Side-chain changes in a nanobody against succinate dehydrogenase

This site on succinate dehydrogenase from Rhodobacterales mixes greasy side chains with polar groups, spread over helices and an adjoining loop. A binder has to cover that uneven surface without shutting polar atoms away from water and leaving them unpaired. All structures and binding effects here are computed, not measured, and may be mistaken.

Target sequence, possibly a single domain: MRLAVVLLAITSLLGCTTAQKDEFARNAAKSATSKVLVERYPGLPLEPAVNCVIDNANSTQILALATDSVTGPTESTVQIVSGILQKPETVQCLGVAAGQLLLGSRI

Starting nanobody: EVQLVESGGGLVQPGGSLRLSCAASGFSISVLHMGWFRQAPGQEREFVALITRSGSSTDYEDSAKGRFTISRDNAKNTVYLQMNSLKPEDTGVYFCAAGLLLDIRYGPYAYWGQGTQVTVSS

Structure prediction before any mutation:
């Protein structure tokens, strides 16, 4: 039992899985996205807006945003975020999130 | 289901007034810039008016300035276009549109309504 528990813990720690590497890239991409949203789209609920952008980004866009997180936002970064914000899915994601925040904030 | 539904169109004589409404359902317009467009038969859809998500700024096409007023009521999830001093040139189908970008006058807009007919007979 103790040896089996140790083996399970070791196998869980040995893997930087593809899912964990993808999560790291998505978290880095959120940083760059957040900077664009604060600068160019003031008044949006920041955390839901970042999530809606990242959730509607393709893998190429995520990689580009993650790369930009080190250098800070450029015009290319703004164009990537702007392109995702144009998608109906992203607009719906934000509109729903904003509606839920409004309802939750009322007493 | 996300929808924008225009209403308040109709037939009016030159010099008359109409108030168009655009009711949104399925999402909140509070985060959206909202616009009105019109389309005459055989013509491209053209910009009429825009209001920012906060309501702090509006923009109008040149012929609408001084005659049309865009407003929003986020509590009712509705945008309005008050049209005064109507001219035959204002005839067309009026569409409500929604987008997230600060420069939404020329697009892109992610959602569009079905339109409401406005006819100004001479």
């Amino acid at each position: 039992m103790r040896l089996a528990v140790v083996l399970l813990a070791i196998t869980s720690l040995l893997g930087c899985t593809t899912a964990q590497k993808d999560e790291f890239a998505r978290n880095a991409a959120k940083s760059a996205t957040s900077k664009v949203l604060v600068e160019r789209y003031p008044g949006l609920p920041l955390e839901p807006a970042v999530n809606c952008v990242i959730d509607n980004a393709n893998s190429t866009q995520i990689l580009a945003l993650a790369t930009d997180s080190v250098t800070g936002p450029t015009e290319s970064t703004v164009q990537i975020v702007s392109g995702i914000l144009q998608k109906p899915e992203t607009v719906q994601c934000l509109g729903v999130a904003a509606g839920q925040l409004l309802l939750g904030s009322r007493i | 289901e996300v929808q924008l539904v225009e209403s308040g169109g109709g037939l009016v004589q030159p010099g008359g007034s109409l108030r168009l409404s655009c009711a949104a359902s399925g999402f909140s317009i509070s985060v959206l810039h909202m616009g009105w467009f019109r389309q005459a038969p055989g013509q491209e859809r053209e910009f009429v008016a825009l209001i920012t998500r906060s309501g702090s700024s509006t923009d109008y096409e040149d012929s609408a300035k001084g005659r049309f007023t865009i407003s929003r009521d986020n509590a009712k999830n509705t945008v309005y276009l008050q049209m005064n001093s109507l001219k035959p040139e204002d005839t067309g189908v009026y569409f409500c549109a929604a987008g997230l970008l600060l420069d939404i006058r020329y697009g892109p807009y992610a959602y569009w309504g079905q339109g409401t007919q406005v006819t100004v007979s001479s």

Numbering runs sequentially along each chain. Every change is in the nanobody, whose binding loops are CDR1, CDR2 and CDR3. Each mutant is compared with the baseline, the best design so far.

1. What does F27N do in CDR1, where the phenylalanine lies against target G95? Result: Predicted binding is reduced, and the mutant has no reliable pose. Glycine leaves a flat patch on a helix, which a ring probably covers better than a small polar amide.

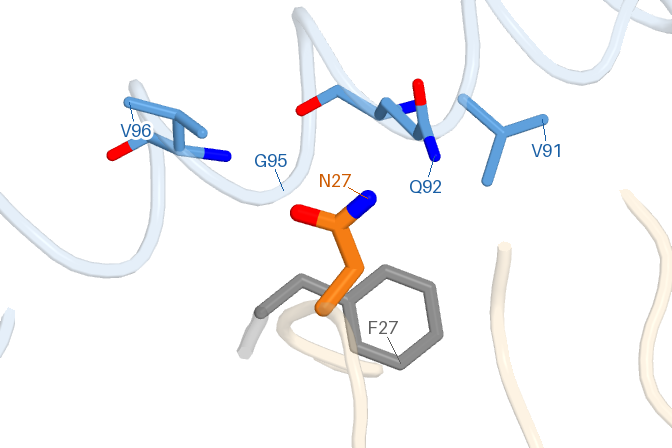
F27N near target G95 and V96, with the old side chain gray, the new one orange and target residues blue. Each close-up shows one of several predicted models, with close polar atoms joined by dashes; the description keeps to bonds found in a majority of the models.

2. Binder S28 forms a backbone hydrogen bond with target G95 and touches target A98, while binder P108 in CDR3 meets target Q86. How do S28T and P108V fare together? Result: The modelled interaction gets weaker. No clear pose emerges. Either branched side chain might distort its loop, but the effects cannot be separated.

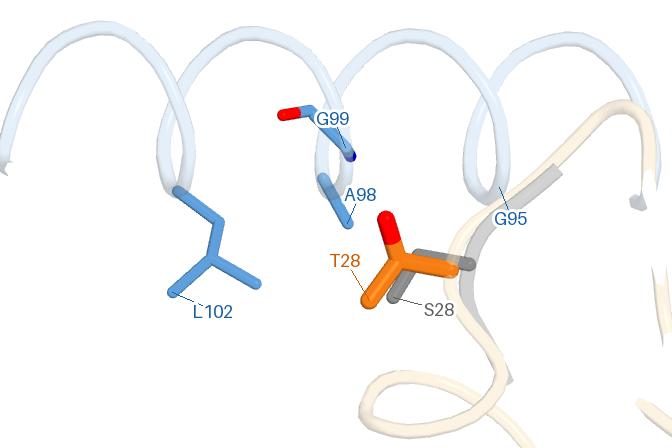
S28T, overlaid on the baseline pose, beside target G95 and A98.

3. In CDR2, R53 leans on target L44. What follows from R53W? Result: Predicted affinity decreases. The mutant's placement is uncertain, but a rigid indole may fit this target loop less readily than flexible arginine.

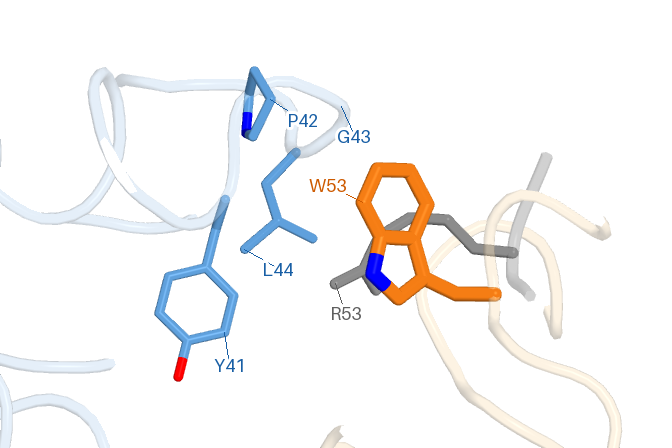
R53W beside the target loop from Y41 to L44.

4. What if S28T, at the contact with target G95 and A98, is paired with A110D in CDR3, where alanine touches target V91? Result: The pair is computed to be unfavorable, with no dependable pose. A charge beside valine could be costly, although S28T is common to this mutant and mutant 2 and may contribute.

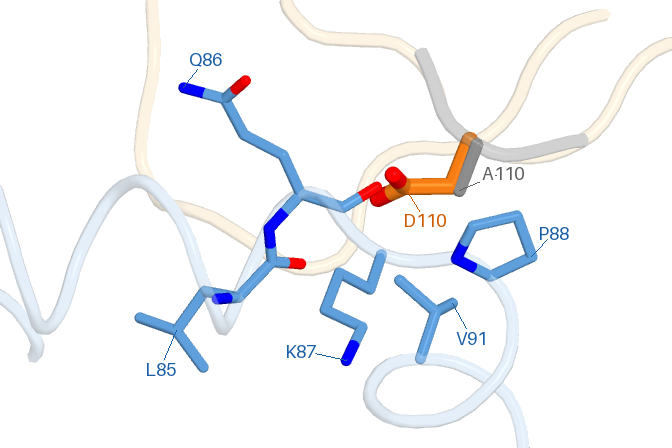
A110D, overlaid on the baseline pose, near target P88 and V91.

5. In CDR1, G26 grazes target V96, and V31 sits against target P45, L94 and A98. What is the effect of G26R with V31F? Result: Predicted binding is improved, and both changes enter the baseline. Binder R26 still only grazes target V96. Binder F31 keeps target P45 and A98 but not L94, and binder Y111 loses its hydrogen bond to the backbone of target P88. The ring may fill the space between loop and helix better, though neither change is tested alone.

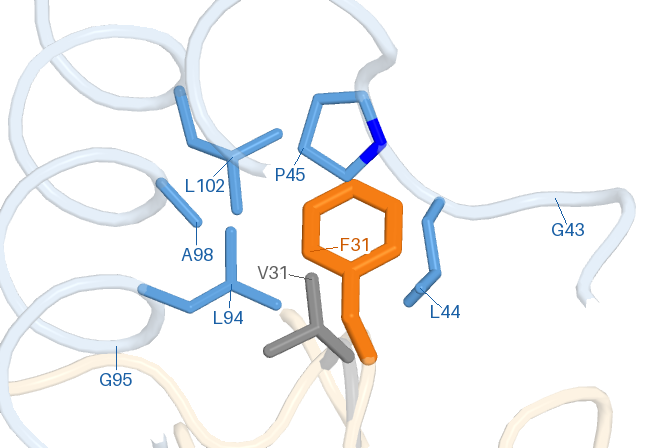
V31F among target L44, P45, L94 and A98.

6. Binder A110 now rests on target P88 and V91. How does A110I compare? Result: Predicted affinity decreases sharply. No trustworthy pose is found. Since isoleucine is also nonpolar, its bulk is the likely problem.

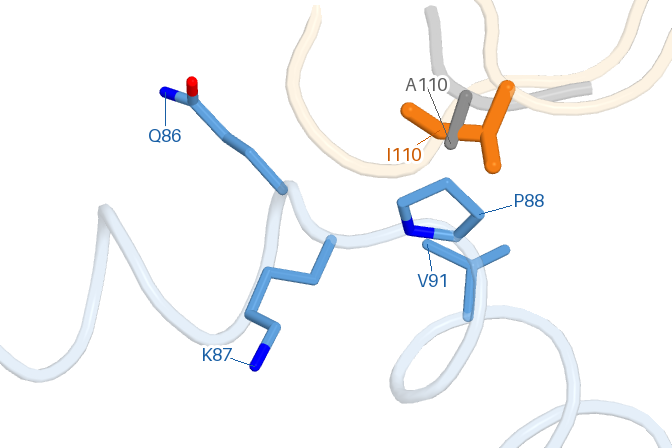
A110I next to target P88 and V91.

7. Binder F27 covers target G95 and V96, and L101 in CDR3 touches target Y41, S82, L85 and Q86. What comes of F27T plus L101V? Result: The modelled interaction gets weaker, and the pose is unresolved. Both side chains shrink, so either could give up useful nonpolar contact.

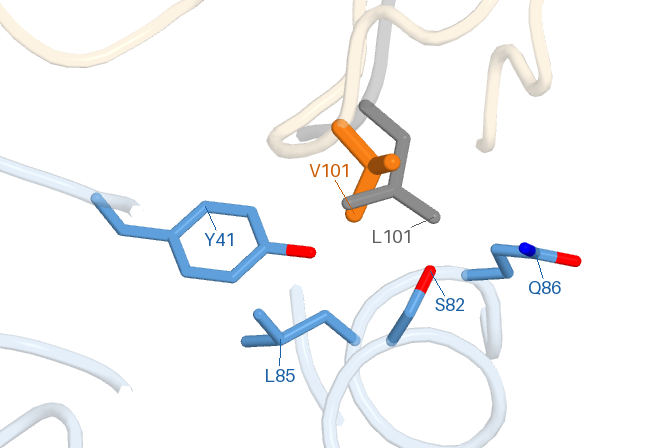
L101V with target Y41, S82, L85 and Q86.

8. What about F27Y, at the ring over target G95 and V96, combined with P108G, at the proline against target Q86? Result: Predicted binding is greatly reduced. The mutant cannot be placed with confidence. The added hydroxyl may lack a partner, or glycine may loosen CDR3.

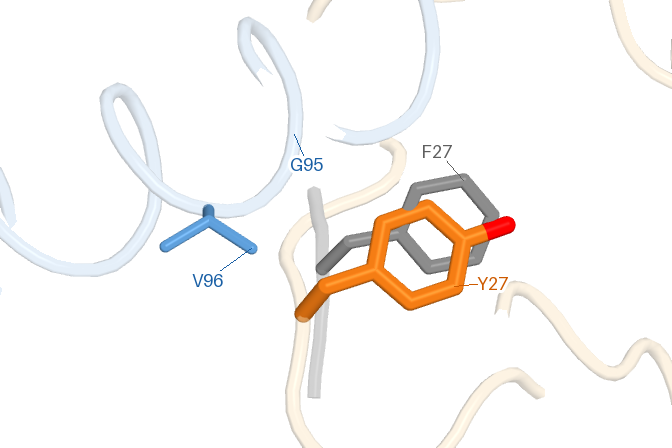
F27Y beside target G95 and V96.

9. In CDR1, S30 only brushes target L102. What does S30R do? Result: Predicted affinity increases, and R30 joins the baseline. The arginine now lies against target L102. Its long hydrocarbon stem probably reaches a surface that serine cannot, while the charged tip can stay in water.

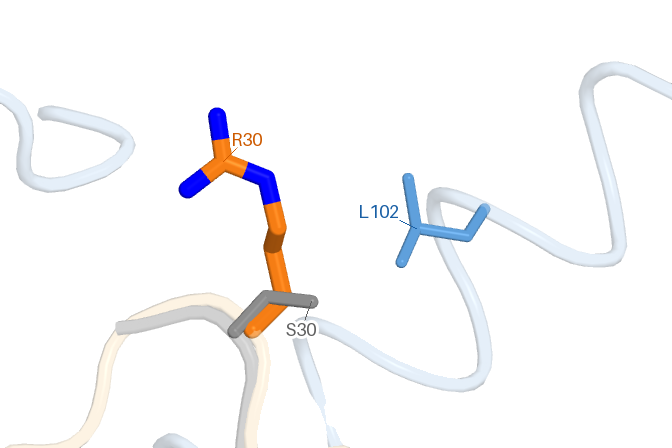
S30R and target L102.

10. How does L101F fare, given that the binder's leucine contacts target Y41, S82, L85 and Q86? Result: The change is computed to be favorable and is carried forward. Yet F101 itself only skims target Q86. Binder L100 shifts from target T90, V91 and L94 to target Y41 and L44, and binder R53 gains a hydrogen bond to the backbone of target P42. The benefit therefore seems indirect, arising from a closer fit to the target loop.

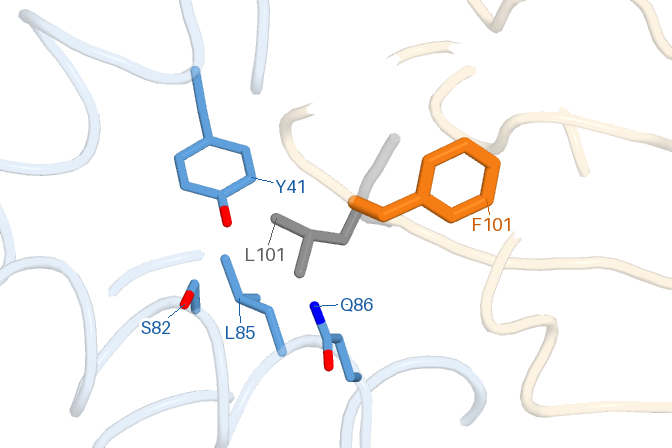
L101F with target Y41, S82, L85 and Q86.

11. Binder F31 touches target L44, P45 and A98, and binder L100 touches target Y41, L44 and L85. What happens with F31V and L100F? Result: The modelled interaction gets much weaker, leaving no convincing pose. Removing one ring may open a gap and adding the other may crowd the target loop, but their shares are unknown.

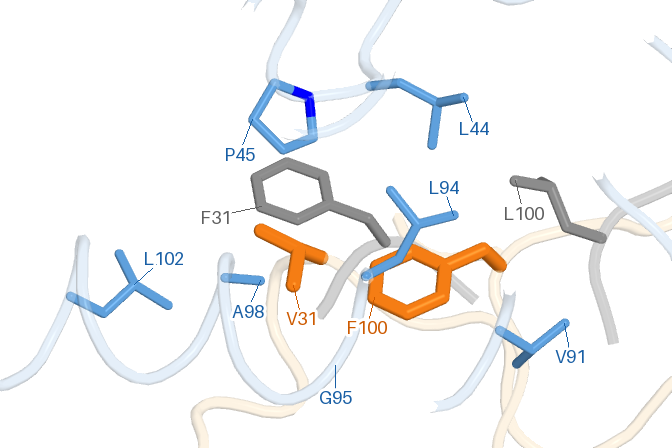
L100F and F31V near target L44, P45, V91, L94 and A98.

12. What does A110Y do at the binder alanine facing target P88 and V91? Result: It is computed to be strongly unfavorable. The pose is uncertain but, as with isoleucine, a space suited to a methyl group probably cannot take the larger side chain.

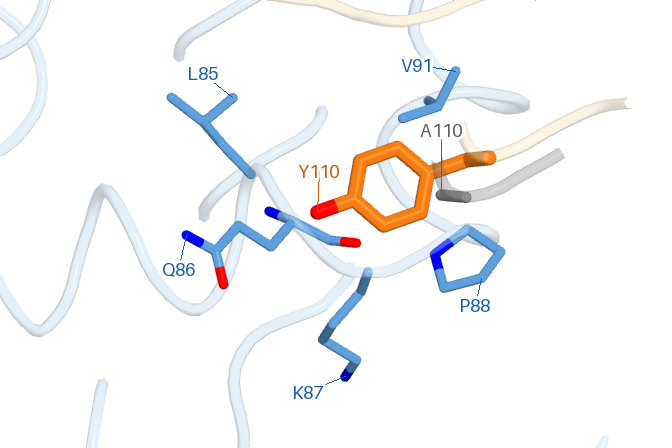
A110Y beside target P88 and V91.

13. Binder P108 still meets target Q86. What is the effect of P108G alone? Result: Predicted affinity decreases steeply. Glycine makes no lasting target contact. Binder F31 and R53 both lose target L44, and R53 loses its hydrogen bond to target P42. Meanwhile binder L100 regains target V91 and L94, and binder V2 picks up target V96. Proline's rigidity may thus help hold the whole nanobody against the target loop. This change could also account for the outcome of mutant 8.

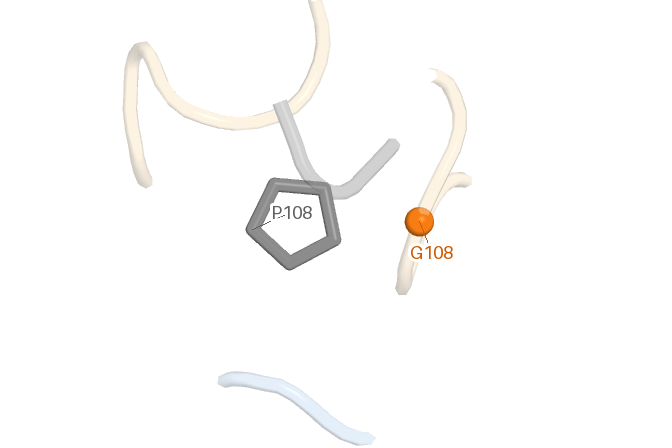
P108G, with the earlier binder overlaid on the new pose and no target residue near enough to draw.

14. Binder L102 in CDR3 lies against target R40 and Y41, and binder A110 against target P88 and V91. How do L102D and A110F fare? Result: Predicted binding is greatly reduced. Aspartate could in principle pair with target R40, but no reliable pose supports that. Lost leucine contact and crowding at binder position 110 are both plausible causes.

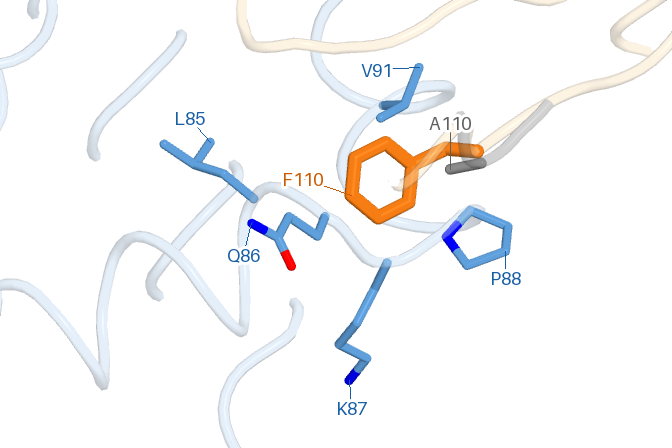
A110F, overlaid on the baseline pose, near target P88 and V91.

15. What if F27R replaces the binder ring covering target G95 and V96? Result: The modelled interaction gets far weaker, with no settled pose. A flexible, charged side chain is probably a poor substitute for a flat nonpolar face on this stretch of helix.

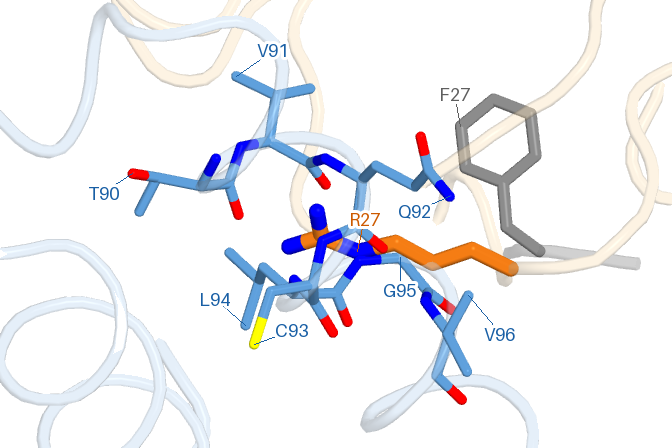
F27R, overlaid on the baseline pose, along target T90 to V96.

16. Binder A98 in CDR3 hardly reaches target V91, while binder A110 contacts target P88 and V91. What do A98M and A110V do? Result: Together they are computed to be highly unfavorable. Binder V110 keeps both contacts, and M98 finds no consistent partner. Binder Y111 gains a hydrogen bond to target Q92, but binder L100 trades target Y41 and L44 for V91 and L94, and binder L102 loses target R40. Added bulk at either position may tilt CDR3 away from the target loop.

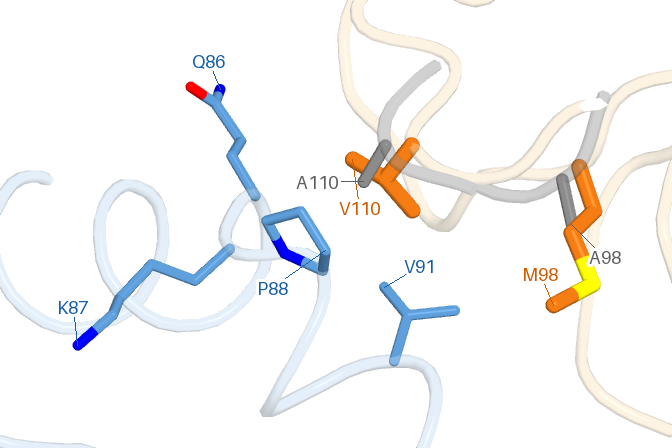
A110V and A98M near target P88 and V91.

17. In CDR1, L32 sits against target V91. How does L32W compare? Result: Predicted affinity decreases by a wide margin. There is no firm pose to explain this, though tryptophan may simply be too large to fit beside the helix.

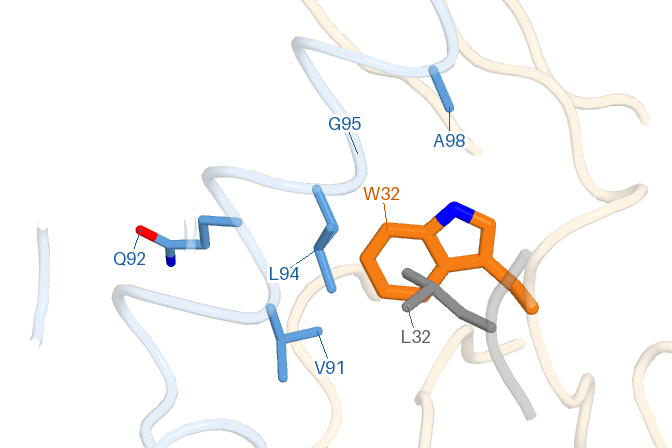
L32W near target V91, L94 and G95.

The best design is mutant 10, which carries G26R, S30R, V31F and L101F. Its predicted binding is greatly improved over the start, and its interface is modelled with moderate confidence.

Final nanobody: EVQLVESGGGLVQPGGSLRLSCAASRFSIRFLHMGWFRQAPGQEREFVALITRSGSSTDYEDSAKGRFTISRDNAKNTVYLQMNSLKPEDTGVYFCAAGLFLDIRYGPYAYWGQGTQVTVSS

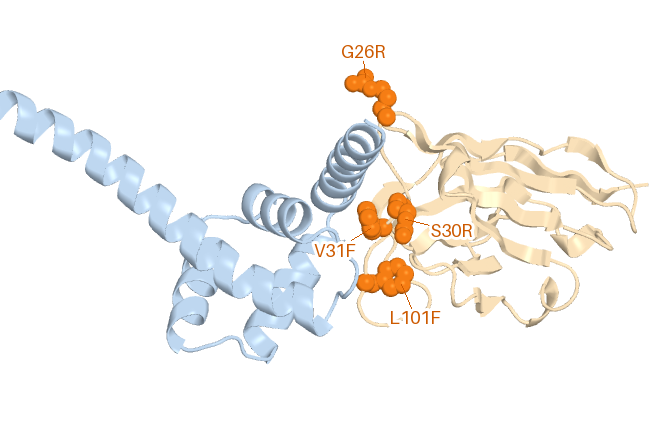
The final complex, with the target pale blue, the binder pale orange and side chains that differ from the start as orange spheres.

What does this target want from a binder? The predictions favor mostly nonpolar coverage of both the helical surface around target V91 and G95 and the loop from target Y41 to P45. On the helix, they favor phenylalanine at binder position 27, leucine at 32 and a long side chain such as arginine at 30, with binder S28 supplying a backbone hydrogen bond. Binder F31, introduced together with R26, spans helix and loop.

At the target loop, the preferred arrangement has leucines at binder positions 100 and 102, and R53 hydrogen bonded to the target backbone. Binder F101 and P108 appear to support that fit largely indirectly.

The predictions disfavor polar or charged replacements for binder F27, glycine at 108 and tryptophan at 32 or 53. Binder position 110 is best left as alanine, since every larger residue tried there, alone or with another change, comes with reduced predicted binding.